A phenylalanine on a β-strand marked this site on a glyoxalase from Actinomycetota, with a proline-rich loop, a cluster of aspartates and a glycine-containing loop around it. The binder was an antibody Fv. All structures and binding effects described here came from computation, and none was measured.

Target sequence: MPSTTSSITEIGRVIIPVADQDRALAFYTEKLGLDVIADIPFGEGDRWIEVAPPGARTAVAFGPVLDGRVGVPTGVSFKTPDADALHDELAARGVDVDDVIAPPGAPRMFFFRDADSNTLHAAQEV

Starting design: VH: QVQLTESGPGLVAPSQSLSITCTVSGFSLTKYSVHWVRQPPGKGLEWLVVIKKDGLAFYNSALKSRLSISKDNSKSQVFLKMNSLQTDDTAMYYCARDRYFEYWGQGTTLTVSS VL: DIELTQSPATLSVTPGDSVSLSCRASQSVMFQLHWYQQKSHESPRLLIKYAFERLSGIPSRFSGSGSGTDFTLSINSVETEDFGMYFCQQSLSSEKTFGGGTKLEIK

Modelled complex:
Amino acid sequence: MPSTTSSITEIGRVIIPVADQDRALAFYTEKLGLDVIADIPFGEGDRWIEVAPPGARTAVAFGPVLDGRVGVPTGVSFKTPDADALHDELAARGVDVDDVIAPPGAPRMFFFRDADSNTLHAAQEV
Amino acid sequence: QVQLTESGPGLVAPSQSLSITCTVSGFSLTKYSVHWVRQPPGKGLEWLVVIKKDGLAFYNSALKSRLSISKDNSKSQVFLKMNSLQTDDTAMYYCARDRYFEYWGQGTTLTVSS
Amino acid sequence: DIELTQSPATLSVTPGDSVSLSCRASQSVMFQLHWYQQKSHESPRLLIKYAFERLSGIPSRFSGSGSGTDFTLSINSVETEDFGMYFCQQSLSSEKTFGGGTKLEIK
Repeated sequence: MPSTTSSITEIGRVIIPVADQDRALAFYTEKLGLDVIADIPFGEGDRWIEVAPPGARTAVAFGPVLDGRVGVPTGVSFKTPDADALHDELAARGVDVDDVIAPPGAPRMFFFRDADSNTLHAAQEV
Repeated sequence: QVQLTESGPGLVAPSQSLSITCTVSGFSLTKYSVHWVRQPPGKGLEWLVVIKKDGLAFYNSALKSRLSISKDNSKSQVFLKMNSLQTDDTAMYYCARDRYFEYWGQGTTLTVSS
Repeated sequence: DIELTQSPATLSVTPGDSVSLSCRASQSVMFQLHWYQQKSHESPRLLIKYAFERLSGIPSRFSGSGSGTDFTLSINSVETEDFGMYFCQQSLSSEKTFGGGTKLEIK
């Protein structure tokens, strides 16, 4: 039985554009409750910052600012055991959240924005 | 009751600047974003700009060099400025609330003509 | 920039016909796609939000479907008040965009 194999072991991180690395770090740690995995010097006065949920292997990363384009779709989708509870927690913390929706054939989900108005997504675990 | 009302100069000469105002009621500019959308005669809708509740603004990239947006939360007013007007800037100008536009103003017509 | 392409540009139908209007996005917008109706000399009216959610007061003959890049607005048994322009709009990015519109006309 033929199969394709790969030396890729996991998705390590997803890079998100940010205008201000300190402001982004504050959002992802204080509003989303993610842990700082790395915060190291990178280039001329810039940093490489990684954040992730406790125990998670895949991280969100903020590298040096390129061209300054923010307010973009990230493609990042977080899992949560309870989308409505997460929505209400984020709303109470002042996060720019959309309504929770329940598309046919898909789990409950909502979209929200980070401090640079990049679009993020959360979906209920099935 | 949510309302948005546009007011502007109506007629402006080419190369001049446009200033138009969206006056809102029934909601606070500290809690909702406001957008500007225009429609040239017989044409489709063109999104121009948003000012978010925190004051951050995002612009239509093709027009960004000519547009600016600001607001006065205490007066419930949003201000659009467009520089270097040309005749193809002739359009109906609308303001609308939020990211999907359930609430629109009635619009104000701008004619750019010598 | 996320470009939205609507087709057809014009759709000529008789009242009672059922029709489908297409909106295609240049990249995935997931469910962040909304549909508007605009009649002559009026502001646009939101019909469907999030691709599938009909707003209160919108007749059940209107329905939305699709996700990602391909979206459809369906009108079952067109009525005379349905003639006009229809626009799609994406809200996934901070820079919003509209499709070019579809004119629904009698005949």

Binder residues carry a VH or VL label and are numbered sequentially along each chain, not by an antibody scheme. In the starting model, VL M30, Q32 and L92 surrounded that phenylalanine, target F111.

The first design carried VH F58->Y, in CDR-H2. Put simply, the mutation was predicted to make the binder hold the target less tightly. The phenylalanine had rested against target V70, G71 and S117. Tyrosine still touched S117 and hydrogen-bonded to the backbone of target D116, but it left V70 and G71. The new polar contact apparently did not repay the lost packing, and the starting sequence remained the working design.

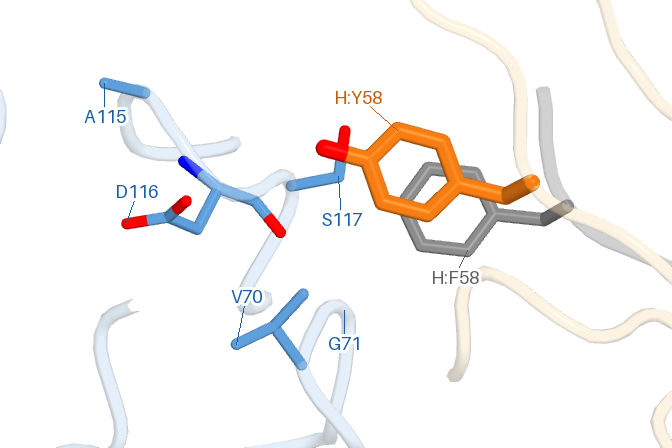
VH F58->Y beside target V70, G71, D116 and S117, with the old side chain in gray, the new one in orange and target residues in blue. Here and below, any dashes link polar atoms that lie close in one sampled model; the text follows the consensus of the predictions, so the two can differ.

Following VL F52->V in CDR-L2 and VL L92->R in CDR-L3, predicted affinity fell sharply relative to the working design. VL F52 had covered the target loop from I101 to P104, while VL L92 had lain against target P73 and F111 and made a backbone hydrogen bond to T119. The mutant could not be placed reliably on the target, so there were no new contacts to interpret. Either the smaller side chain or the added charge could have been responsible, and neither was kept.

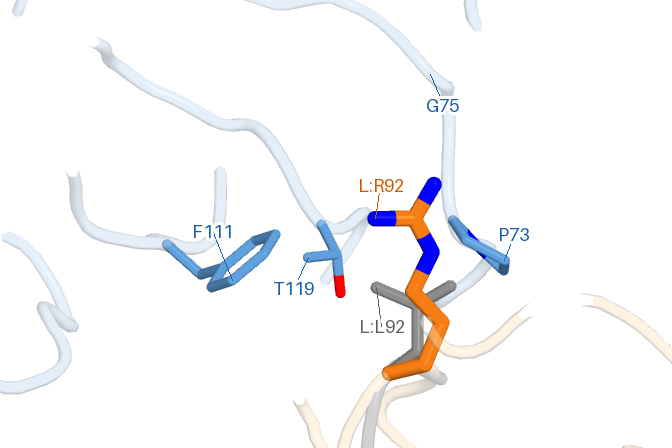
VL L92->R with target P73, G75, F111 and T119.

Variant VL E95->I, in CDR-L3, showed a computed gain in affinity. Neither glutamate nor isoleucine made a lasting contact with the target, although neighboring VL S94 gained a further hydrogen bond to target S117. The contacts offered no direct explanation. Removing a negative charge may have suited this acidic target, or the loop may have settled differently. The variant became the working design.

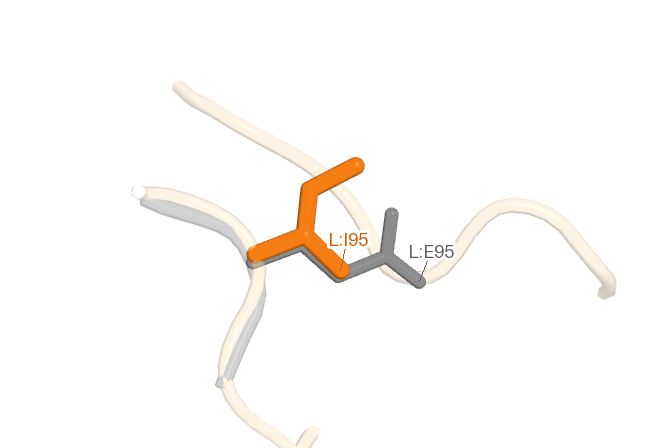
VL E95->I, with no target residue near enough to be drawn.

VL F31->L, in CDR-L1, rendered the binder less potent at binding in the predictions. The aromatic ring had spanned target I101, P103 and M109, whereas leucine reached only P103. VL L92 picked up packing against target T119, but the hydrophobic patch seemed to need the breadth of the ring. The phenylalanine was retained.

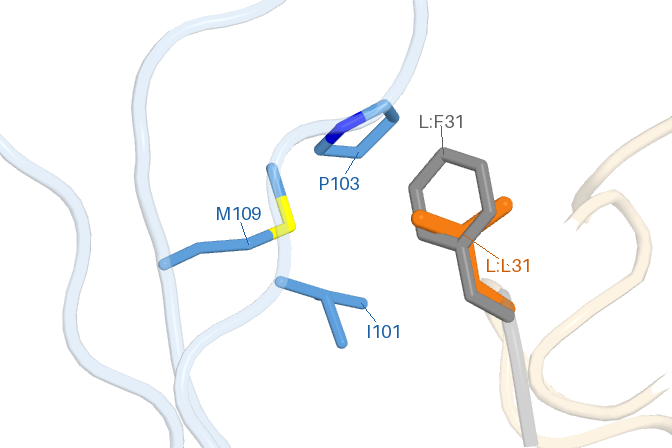
VL F31->L with target I101, P103 and M109.

As modelled, VH F58->N was a large loss for binding. Asparagine kept no stable contact where the ring had met target V70, G71 and S117. Packing also disappeared elsewhere: VH L56 against target D116, VH R99 against target D98, and VL F31 against target I101. Taken with the tyrosine result, this suggested that the position depended on nonpolar contact with V70 and G71. The mutation was dropped.

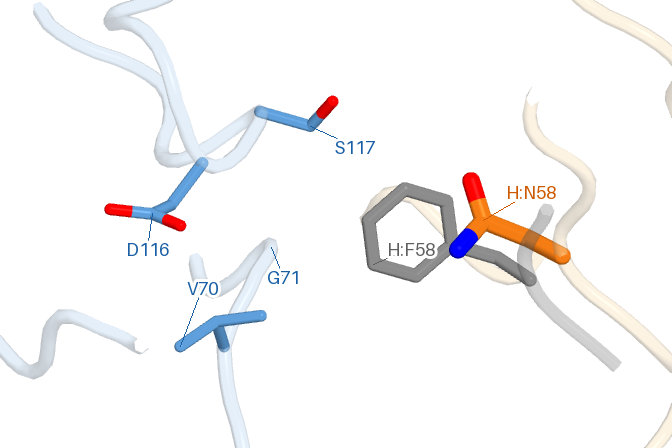
VH F58->N with target V70, G71, D116 and S117.

VL F52->K, compared with the working design, produced much looser predicted binding. Phenylalanine had lain across target I101, A102 and P103, while lysine only grazed P104. A salt bridge appeared between VL D1 and target R69, and VL S94 lost its extra hydrogen bond to target S117. Proline rings pair well with aromatic faces, and a flexible, charged chain was probably a poor substitute. The working design stood.

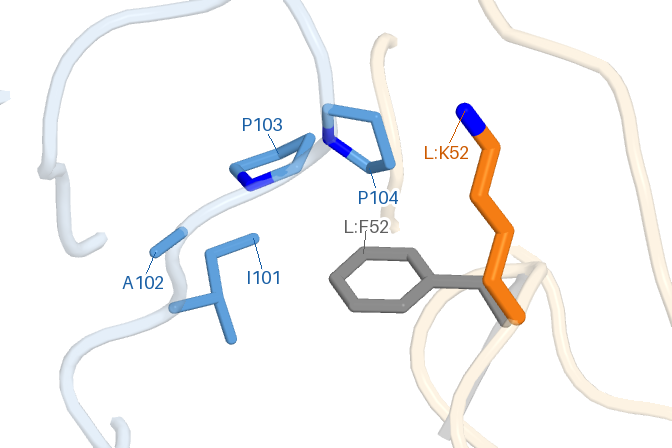
VL F52->K with target I101, A102, P103 and P104.

In short, VL S94->Y, in CDR-L3, was expected to make the binder stick far less tightly. Serine had packed against target G71, shared a backbone-to-backbone hydrogen bond with it, and hydrogen-bonded to target S117. Tyrosine preserved the G71 contacts and added packing on V70, but lost the bonds to S117, and VH L56 came away from target D116. The ring was probably too bulky for such a close approach of the two backbones, and it was not adopted.

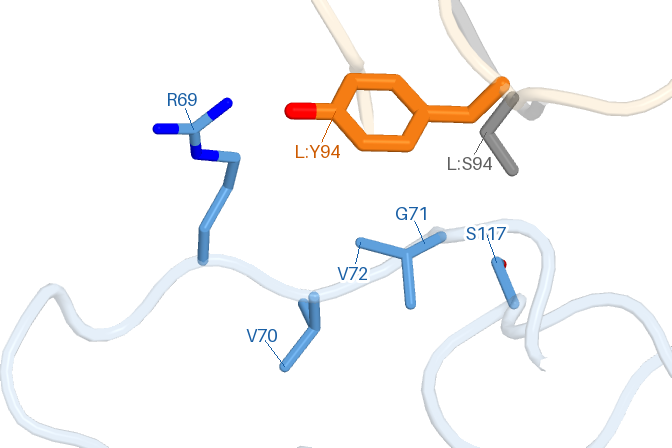
VL S94->Y with target R69, V70, G71, V72 and S117.

Predicted affinity after VL Y50->R, in CDR-L2, stayed about level with the working design. Tyrosine had packed on target D98 and I101. Arginine kept I101 and exchanged the D98 contact for a hydrogen bond to the backbone of target D99. Among other shifts, framework residue VL K49 lost its salt bridge to target D99, while VL D1 gained one to target R69. Gains and losses appeared to cancel, and the tyrosine stayed.

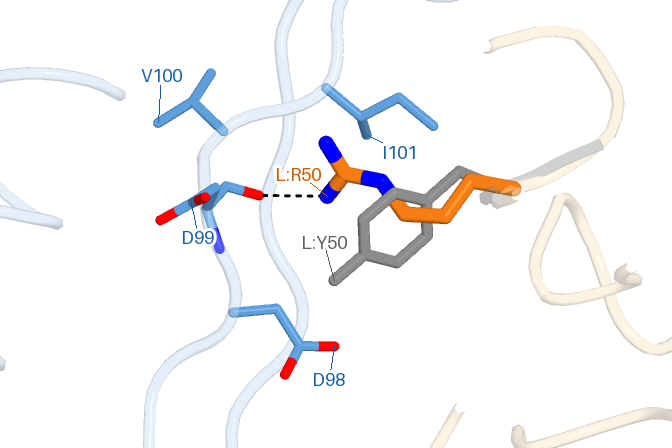
VL Y50->R with target D98, D99, V100 and I101.

Variant VL Q32->L, in CDR-L1, brought a predicted gain in affinity. Glutamine had hydrogen-bonded to target D98 and packed on F111. Leucine gave up the hydrogen bond and kept the packing, while VL Y50 gained contact with target D99, including a hydrogen bond to its backbone. A nonpolar side chain plausibly suited the F111 ring better and cost less to bury than an amide. This became the working design.

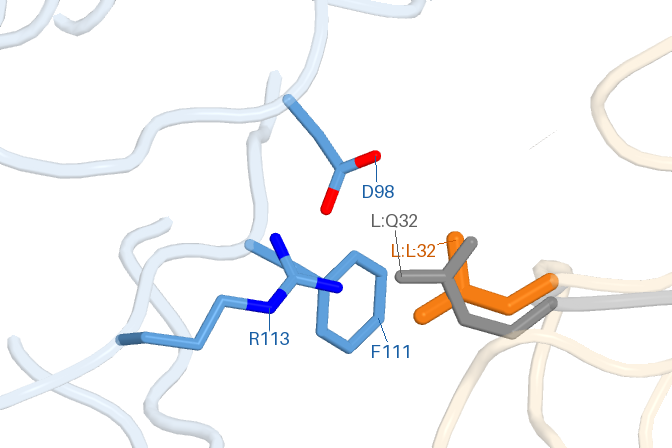
VL Q32->L with target D98, F111 and R113.

Together, VH K53->R in CDR-H2 and VH Y100->V in CDR-H3 left the binder about equally potent in the modelling. Lysine had hydrogen-bonded to the backbone of target G94. Arginine bonded to the backbone of V95 instead, and packed and formed a salt bridge with target D96. Valine lost the hydrogen bond that tyrosine had made to target D99. The mutations may have offset each other, or both may have mattered little. Neither was carried forward.

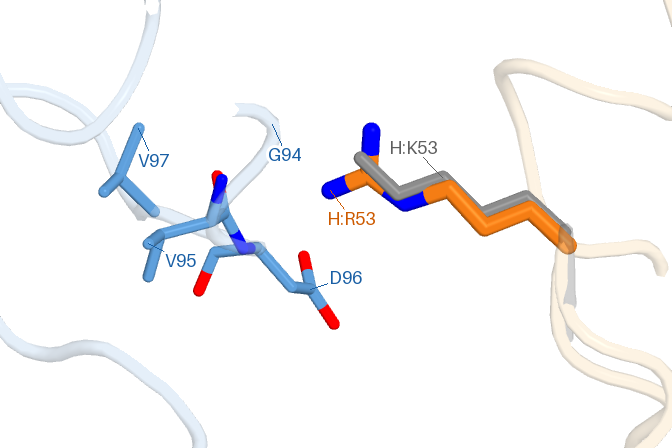
VH K53->R with target G94, V95, D96 and V97.

By the predictions, VH R99->A, in CDR-H3, was a loss for binding. Arginine had formed salt bridges with target D96 and D98, hydrogen-bonded to the backbone of V97, and packed against D98 and R113, despite sharing the charge of the latter. Alanine made no persistent contact. Leaving the aspartates without a polar partner at this position was the likely cost, and the arginine was kept.

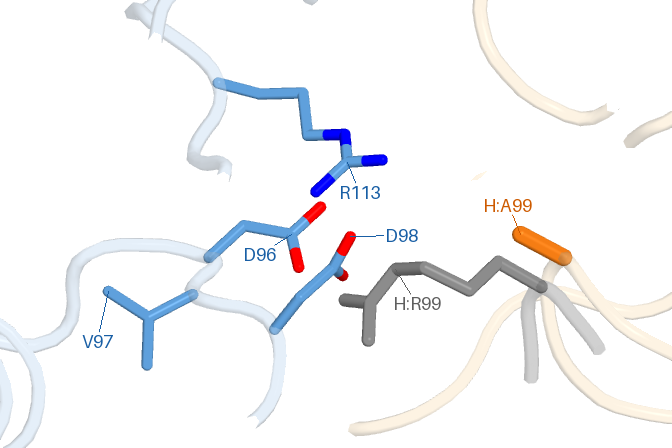
VH R99->A with target D96, V97, D98 and R113.

Combining VH F58->L with VL F31->R produced far looser modelled binding than the working design. Leucine held target V70 but lost G71 and S117, and arginine held target I101 and P103 but lost M109. VL F52 also slipped off target A102 and P103, and VH D98 came near the like-charged target D96. The effects could not be separated, although earlier single replacements of each ring had also fared poorly. Both mutations were discarded.

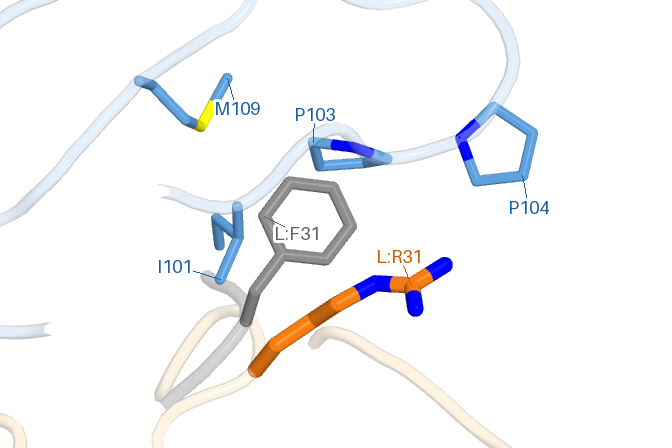
VL F31->R with target I101, P103, P104 and M109.

Simply stated, VL M30->Q in CDR-L1 with VL L92->A in CDR-L3 was predicted to tighten the binder's grip. Glutamine kept methionine's packing on target F111 but not on H121. Alanine kept leucine's contact with target P73 and its backbone hydrogen bond to T119, losing only the packing on T119. VL S93 traded packing on target P73 for a hydrogen bond to the backbone of G71. The smaller residue may have let CDR-L3 seat better, but neither mutation was tested alone. Both entered the working design.

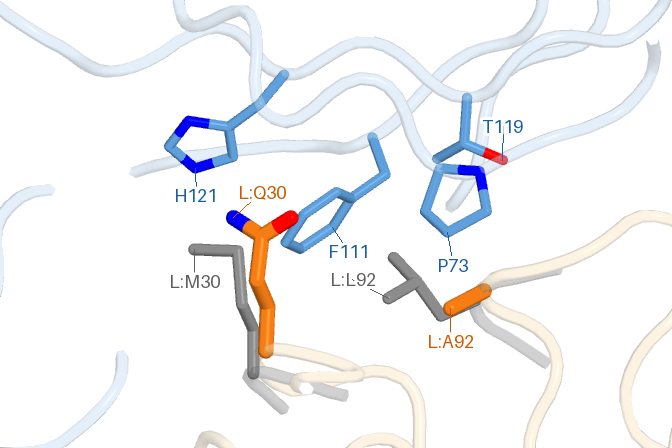
VL L92->A and VL M30->Q with target P73, F111, T119 and H121.

With VH R99->N and VL S94->A, computed affinity was roughly maintained. Asparagine replaced the arginine's salt bridges and packing with a hydrogen bond to target D96. Alanine kept the serine's contacts with target G71 but not its bond to the backbone of S117. Elsewhere, VH K53 and VL S91 gained hydrogen bonds to target G94 and R113, respectively, while VH K52 and VL Y50 lost theirs to target S117 and D98. Barring compensation between the mutations, a neutral polar residue seemed adequate at VH 99 and a small one at VL 94. The working design was unchanged.

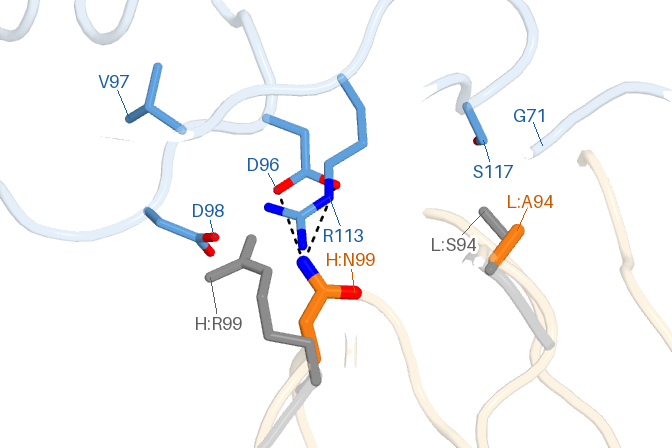
VH R99->N and VL S94->A with target G71, D96, V97, D98, R113 and S117.

The best design overall carried VL M30->Q, Q32->L, L92->A and E95->I. It was predicted to bind far better than the starting design, and its interface was modelled with confidence.

Final design: VH: QVQLTESGPGLVAPSQSLSITCTVSGFSLTKYSVHWVRQPPGKGLEWLVVIKKDGLAFYNSALKSRLSISKDNSKSQVFLKMNSLQTDDTAMYYCARDRYFEYWGQGTTLTVSS VL: DIELTQSPATLSVTPGDSVSLSCRASQSVQFLLHWYQQKSHESPRLLIKYAFERLSGIPSRFSGSGSGTDFTLSINSVETEDFGMYFCQQSASSIKTFGGGTKLEIK

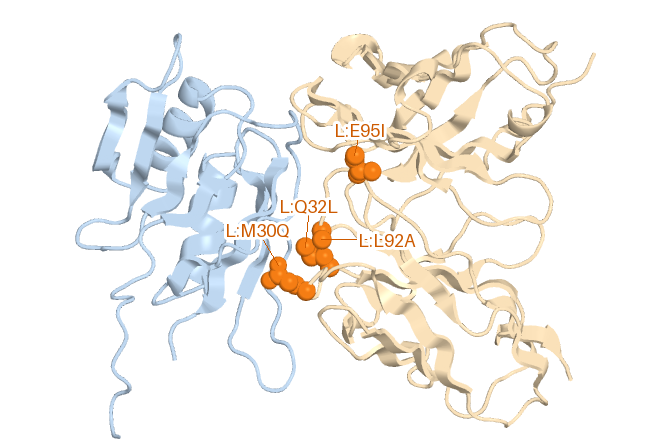
The whole final complex, with the target in pale blue, the binder in pale orange and side chains that differ from the start as orange spheres.

The predictions favored phenylalanine at VH 58 against target V70 and G71, and at VL 31 and VL 52 against the target's I101 to P104 loop and M109. Beside target F111, they preferred leucine to glutamine at VL 32. Along CDR-L3, they favored backbone hydrogen bonds to target G71 and T119, a small residue at VL 94, alanine at VL 92 when paired with glutamine at VL 30, and isoleucine over glutamate at VL 95. The target's aspartates called for a polar partner at VH 99, though apparently not a charged one, and extra arginines near them brought no net gain. The changes to avoid were smaller, more polar or charged replacements for the phenylalanines, a bulky ring at VL 94, and alanine at VH 99.